The target is a YCII-related domain-containing protein from unclassified Betaproteobacteria.

Target sequence: MMYAILCFDRPDSAALRDAHRAAHQKFLNENSKKILLGGPLKNTPDGPSTGALIVVDCATREEAEALIGADPFYRGGVYETVSVRAFKQVFPQARS

Starting minibinder sequence: SELARRIRHLEGQYDYRMEIIASGEASPEVVRQLKALLRELVRRGRRLGIATPEQIREVAALP

Backbone model:
């Protein structure tokens, strides 16, 4: 099962992001087998990160929620909101 | 359960933020932000009935 995890940063969270960046990268590396697609969101292409989109392969919504709950950005207060939704890939088509 | 999940998320956030503050390695701005976030976290946990007495006391004692 796939889940899309959509995260939006708190205002004025840049210092928190900097402080937790190394721990966050380690968390991502440790869970890389579960992450199908991941990266920061930005309000403008050249601007700072303002969130994240992470698509994960988890058996249940509860597992996806536990995964993001362990993220140092979540634990450290970088994210203001986090949404977890079941995801069905339509594009690119997963064939052949 | 949903209640168990909320308790785990609160505890995970609480412990992590307290650990960073206690390390002495975070900048004054990061420490200030983490203290504000801890106070907010515990206020919400109290409204939901899931904050522990220790969490409530420790946050109230933050300088």
């Amino acid at each position: 099962m796939m889940y899309a995890i959509l995260c939006f940063d708190r205002p004025d969270s840049a210092a928190l992001r900097d402080a937790h960046r190394a721990a966050h990268q380690k968390f991502l590396n440790e869970n890389s087998k579960k992450i199908l697609l991941g990266g920061p969101l930005k309000n403008t292409p050249d601007g700072p990160s303002t969130g994240a989109l992470i698509v994960v392969d988890c058996a249940t919504r509860e597992e996806a929620e536990a995964l993001i709950g362990a993220d140092p950005f979540y634990r450290g207060g970088v994210y203001e909101t986090v949404s977890v939704r079941a995801f069905k890939q339509v594009f690119p088509q997963a064939r052949s | 359960s949903e209640l168990a999940r909320r308790i785990r998320h609160l505890e995970g956030q609480y412990d992590y933020r307290m650990e960073i503050i206690a390390s002495g390695e975070a900048s004054p701005e990061v420490v200030r932000q983490l203290k504000a976030l801890l106070r907010e976290l515990v206020r919400r946990g109290r409204r939901l009935g899931i904050a522990t007495p220790e969490q409530i006391r420790e946050v109230a004692a933050l300088p």

All structures and changes in binding described here are computed predictions, not laboratory measurements.

## Trial 1: L37→Y

L37, on the binder's second helix, rests against target R10 and G77. Swapping it for tyrosine is predicted to impair binding severely. The variant cannot be placed reliably on the target, perhaps because the ring is too bulky for this spot. The starting design remains the parent sequence, on which the next swap is made.

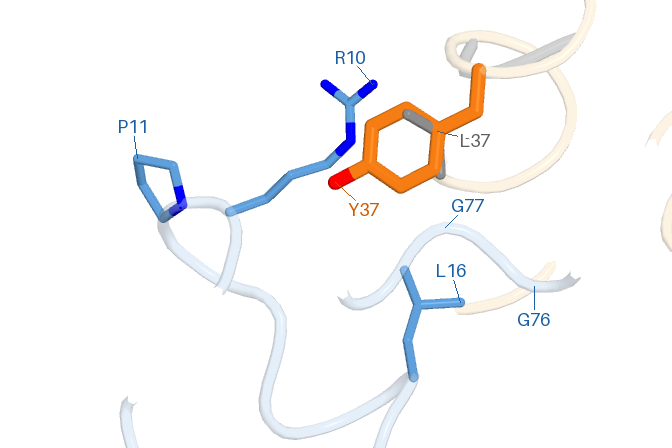
L37→Y, with the old side chain in gray, the new one in orange and target residues, including R10 and G77, in blue. Each close-up shows one of several predicted models, with close polar atoms joined by dashes; only those that persist from model to model count as bonds in the text.

## Trial 2: Q33→V

Binder Q33, also on helix 2, hydrogen-bonds to the backbone of target D12 and leans on target L16. Valine comes out far behind in the prediction. No dependable complex emerges, plausibly because a short, branched, nonpolar side chain has neither glutamine's reach nor its hydrogen-bonding amide.

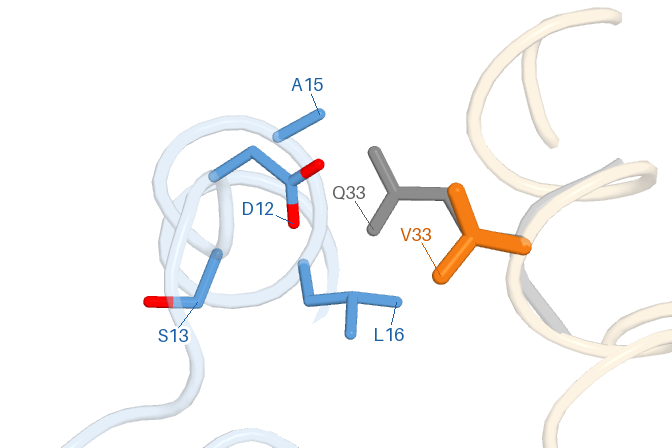
Q33→V beside target D12, A15 and L16.

## Trial 3: R17→P, E29→K, V30→L, L34→I

On helix 1, binder R17 hydrogen-bonds to the backbone of target R75. On helix 2, E29 grazes target A15, V30 covers target A15 and A19, and L34 meets target L16. Together the swaps are expected to reduce affinity sharply, and the binder's placement becomes uncertain. Proline, which disrupts helices, is a likely but unproven cause.

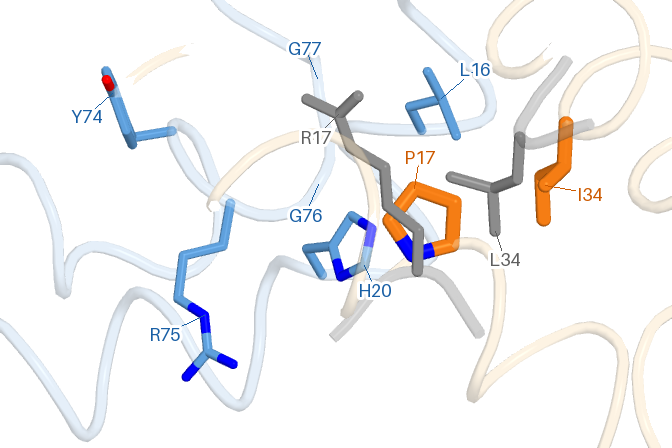
R17→P and L34→I with target L16, H20 and R75.

## Trial 4: Q13→K

Binder Q13, on helix 1, lies against target Y74 and hydrogen-bonds to it. Lysine is predicted to improve binding and enters the parent sequence. Its long chain and terminal amine preserve both interactions, while binder G12 loses a backbone hydrogen bond to target R75. These contacts do not explain the gain.

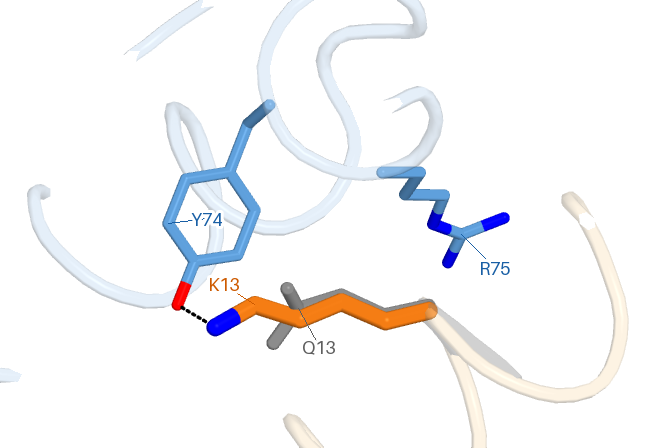
Q13→K next to target Y74 and R75.

## Trial 5: R5→D, H9→S, G12→W, E29→R

Binder R5 forms a salt bridge with target E65, and H9 packs and hydrogen-bonds with target Y74. G12 and E29 just brush target R75 and A15, respectively. In the prediction, this set falls far behind the parent sequence.

W12 reaches target G69 and makes a backbone hydrogen bond to target R75, and R29 pairs with target D12. However, D5 loses the salt bridge and S9 hardly reaches Y74. The losses on helix 1 may outweigh the new contacts.

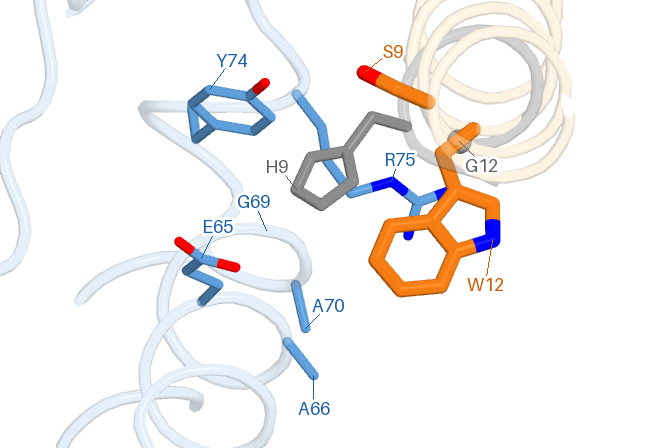
G12→W and H9→S with target E65, G69, Y74 and R75.

## Trial 6: H9→N, K13→R, R17→Q, A26→L

Binder H9 and K13 both hydrogen-bond to target Y74, R17 bonds to the target R75 backbone, and the loop residue A26 has no lasting partner. The swaps are predicted to impair binding greatly.

N9 and Q17 retain their hydrogen bonds, and L26 skims target A19. R13 lies along target Y74 and R75 but loses the bond to Y74 and approaches the positive target R10. Repulsion may contribute, though this swap is not tested alone.

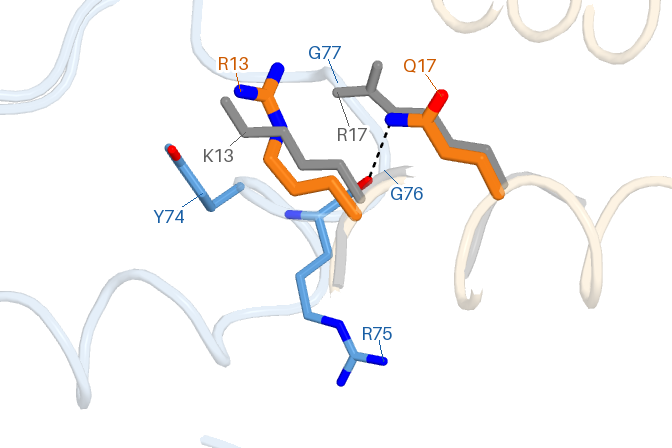
R17→Q and K13→R near target Y74 through G77.

## Trial 7: I20→V, V30→L, Q33→D, L37→V

Binder I20 lightly touches target H20, V30 sits on target A15 and A19, Q33 engages target D12 and L16, and L37 meets target R10 and G77. The combination is expected to reduce affinity substantially and yields no trustworthy pose. Shorter side chains may leave gaps, and D33 could repel target D12.

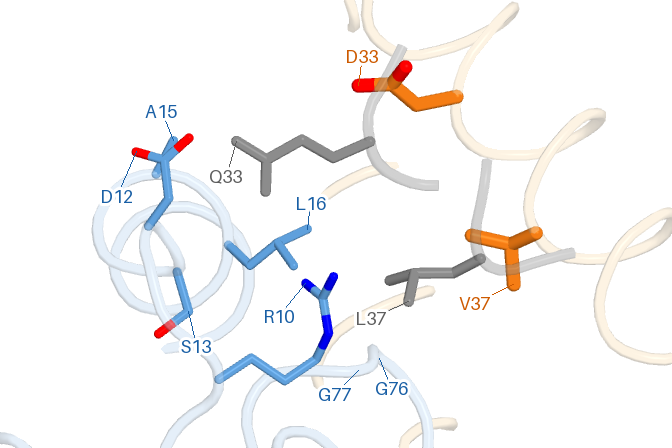
L37→V and Q33→D overlaid on the parent's pose, with target R10, D12 and L16.

## Trial 8: R5→I, R17→Q, I20→F, E29→D

Binder R5 pairs with target E65 and R17 bonds to the target R75 backbone, while I20 and E29 graze target H20 and A15. Predicted binding is essentially unchanged, so the parent sequence stays.

I5 now rests on E65, Q17 keeps the backbone bond, and F20 covers target A19 and H20. Among other shifts, binder E2 gains a salt bridge to target R61 and Q33 loses its bond to target D12. Gains and losses may cancel.

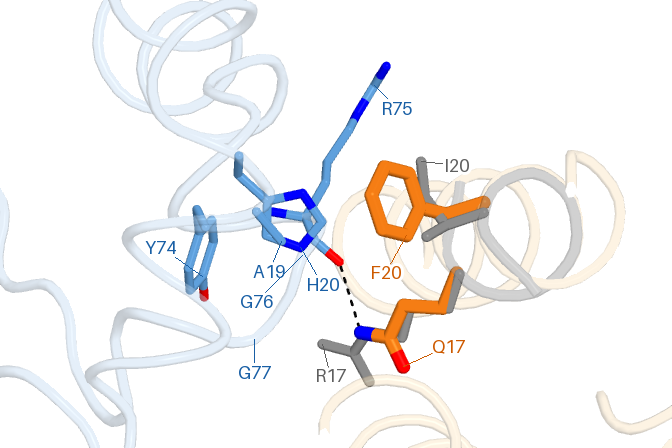
R17→Q and I20→F with target A19, H20 and R75.

## Trial 9: I7→R

Binder I7, on helix 1, makes no consistent contact with the target. Arginine comes out ahead in the prediction and joins K13 in the parent sequence. R7 has no steady partner either, so contacts cannot account for the result. An effect on surface charge or helix stability is possible.

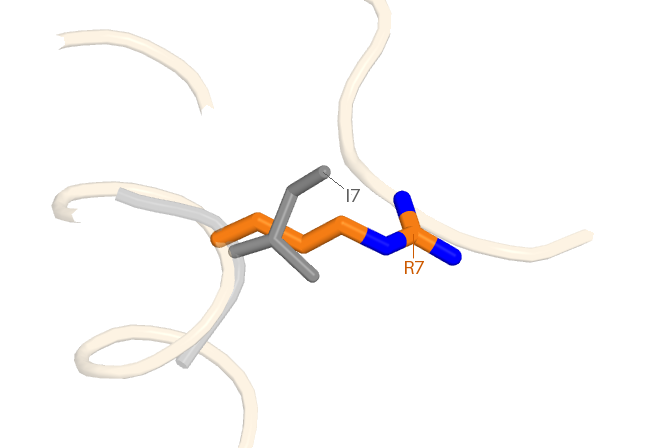
I7→R, with no target residue near enough to draw.

## Trial 10: R5→Y, K13→R, Y16→F, R17→N

Binder Y16 hydrogen-bonds to target H20 and nestles among target H20, P72, R75 and G76. R5, K13 and R17 make polar contacts with target E65, Y74 and R75, respectively. These swaps are predicted to impair binding badly, leaving no convincing complex. Altering so many polar groups on helix 1 at once may be the reason.

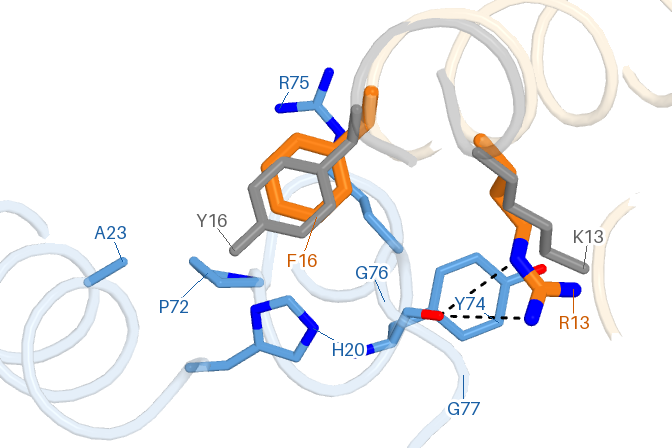
Y16→F and K13→R with target H20, P72, Y74 and R75.

## Trial 11: R5→D, K13→R, L34→R, L37→R

Binder R5 and K13 engage target E65 and Y74, while L34 lies on target L16 and L37 on target R10 and G77. The prediction puts the variant far behind, without a settled pose. Likely liabilities are an acid near target E65, a positive charge near target R10, and the loss of leucine packing.

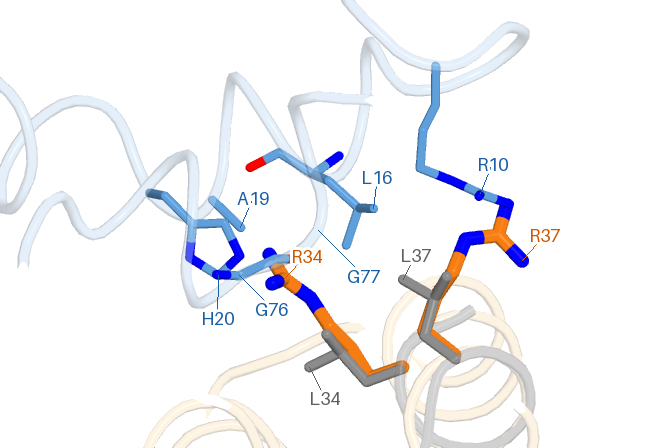
L34→R and L37→R overlaid on the parent's pose, with target R10, L16 and G77.

## Trial 12: Q33→S

Binder Q33 still bonds to the target D12 backbone and touches target L16. Serine is expected to reduce affinity and is not kept. S33 preserves the L16 contact, and binder E29 settles onto target A15, but the backbone bond disappears, probably because serine is too short.

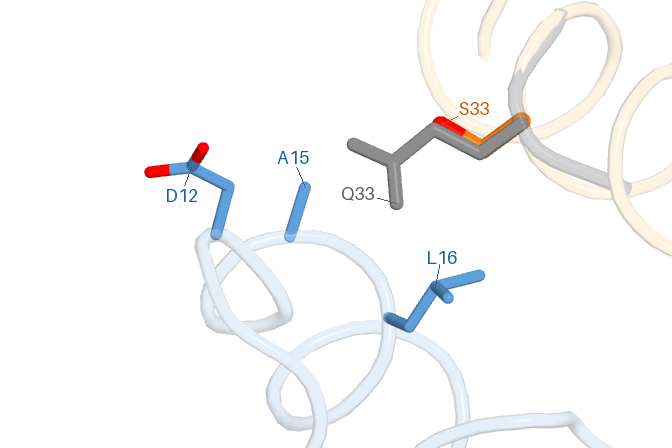
Q33→S with target D12, A15 and L16.

## Trial 13: K13→Y, R17→E, V30→T, L34→I

Binder K13 and R17 hydrogen-bond to target Y74 and the R75 backbone, while V30 and L34 cover target A15, A19 and L16. The set is predicted to impair binding heavily, and no reliable arrangement is found. Glutamate cannot donate a hydrogen bond as arginine does, and threonine brings a hydroxyl to a nonpolar patch; either might contribute.

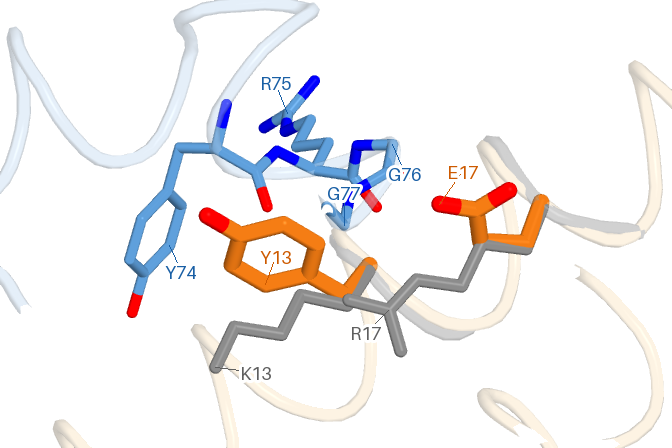
K13→Y and R17→E overlaid on the parent's pose, near target Y74 and R75.

## Trial 14: Y16→L, I20→T, A22→R, R46→E

Binder Y16 bonds to target H20 and contacts target H20, P72, R75 and G76. I20 only skims H20, and A22 and R46 have no regular target partners. The swaps are expected to enhance affinity, and all four pass into the parent sequence.

L16 gives up the hydrogen bond and G76 but keeps the other packing, and T20 sits against H20. Binder R8 gains a salt bridge to target E62, while H9 adds a bond to the target E65 backbone and touches target G69. Smaller side chains may let helix 1 seat better, but no single swap can be credited.

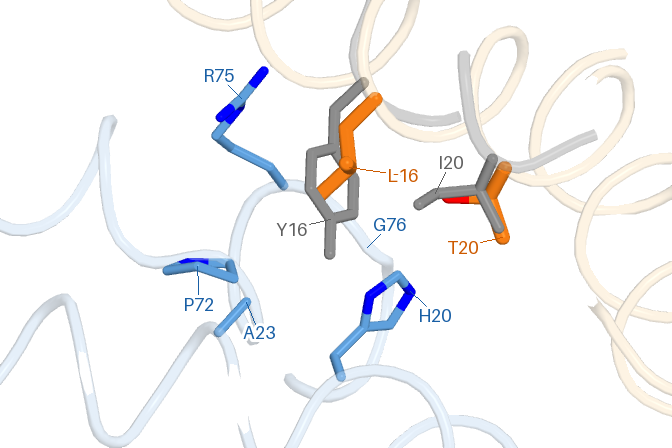
Y16→L and I20→T with target H20, P72 and R75.

## Trial 15: Q33→Y

Binder Q33 again links the target D12 backbone and target L16. With tyrosine, the design comes out far behind in the prediction. Y33 stays on target L16 but bonds to the target P11 backbone instead, and binder V30 loses target A19. The larger ring may push helix 2 out of position.

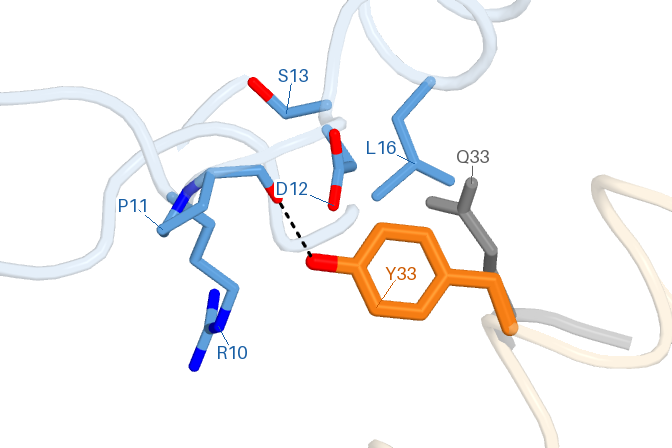
Q33→Y beside target P11, D12 and L16.

## Trial 16: R5→D, K13→L, L16→G, E29→R

Binder R5 pairs with target E65, K13 engages target Y74 and R75, binder L16 lies against target H20, P72 and R75, and E29 brushes target A15. The swaps are expected to reduce affinity greatly and give no credible pose. Plausibly, glycine removes packing and loosens the helix, while D5 and L13 forfeit polar contacts.

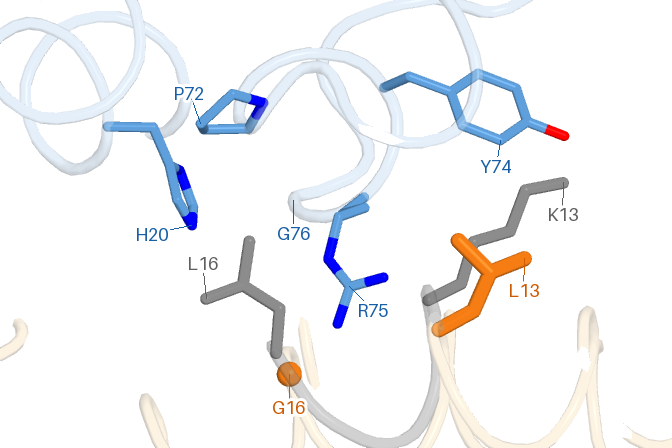
K13→L and L16→G with target H20, P72, Y74 and R75.

## The resulting design

The best design comes from trial 14 and finishes far ahead of the start in the prediction. It carries I7→R, Q13→K, Y16→L, I20→T, A22→R and R46→E.

Final sequence: SELARRRRHLEGKYDLRMETIRSGEASPEVVRQLKALLRELVRRGERLGIATPEQIREVAALP

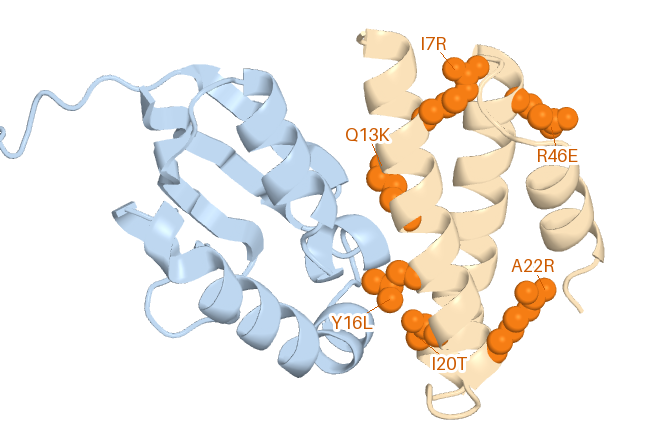
The final complex, with the target in pale blue, the binder in pale orange and side chains changed from the start as orange spheres.

On helix 1, the predictions favor positive residues at positions 5 and 8 facing target E65 and E62, and hydrogen-bonding side chains at 9, 13 and 17 facing target Y74 and the R75 backbone. Lysine is preferred to glutamine at 13, while isoleucine at 5 and glutamine at 17 are tolerated in one combination. Leucine at 16 and threonine at 20 suffice to pack around target H20.

On helix 2, they favor aliphatic V30, L34 and L37 against target A15, A19, L16 and R10, and glutamine at 33, which reaches the target D12 backbone.

The clearest things to avoid are tyrosine at 37 and valine, serine or tyrosine at 33. Aspartate at 5, arginine at 13, and new prolines or glycines in helix 1 also look unfavorable, although they appear only alongside other swaps.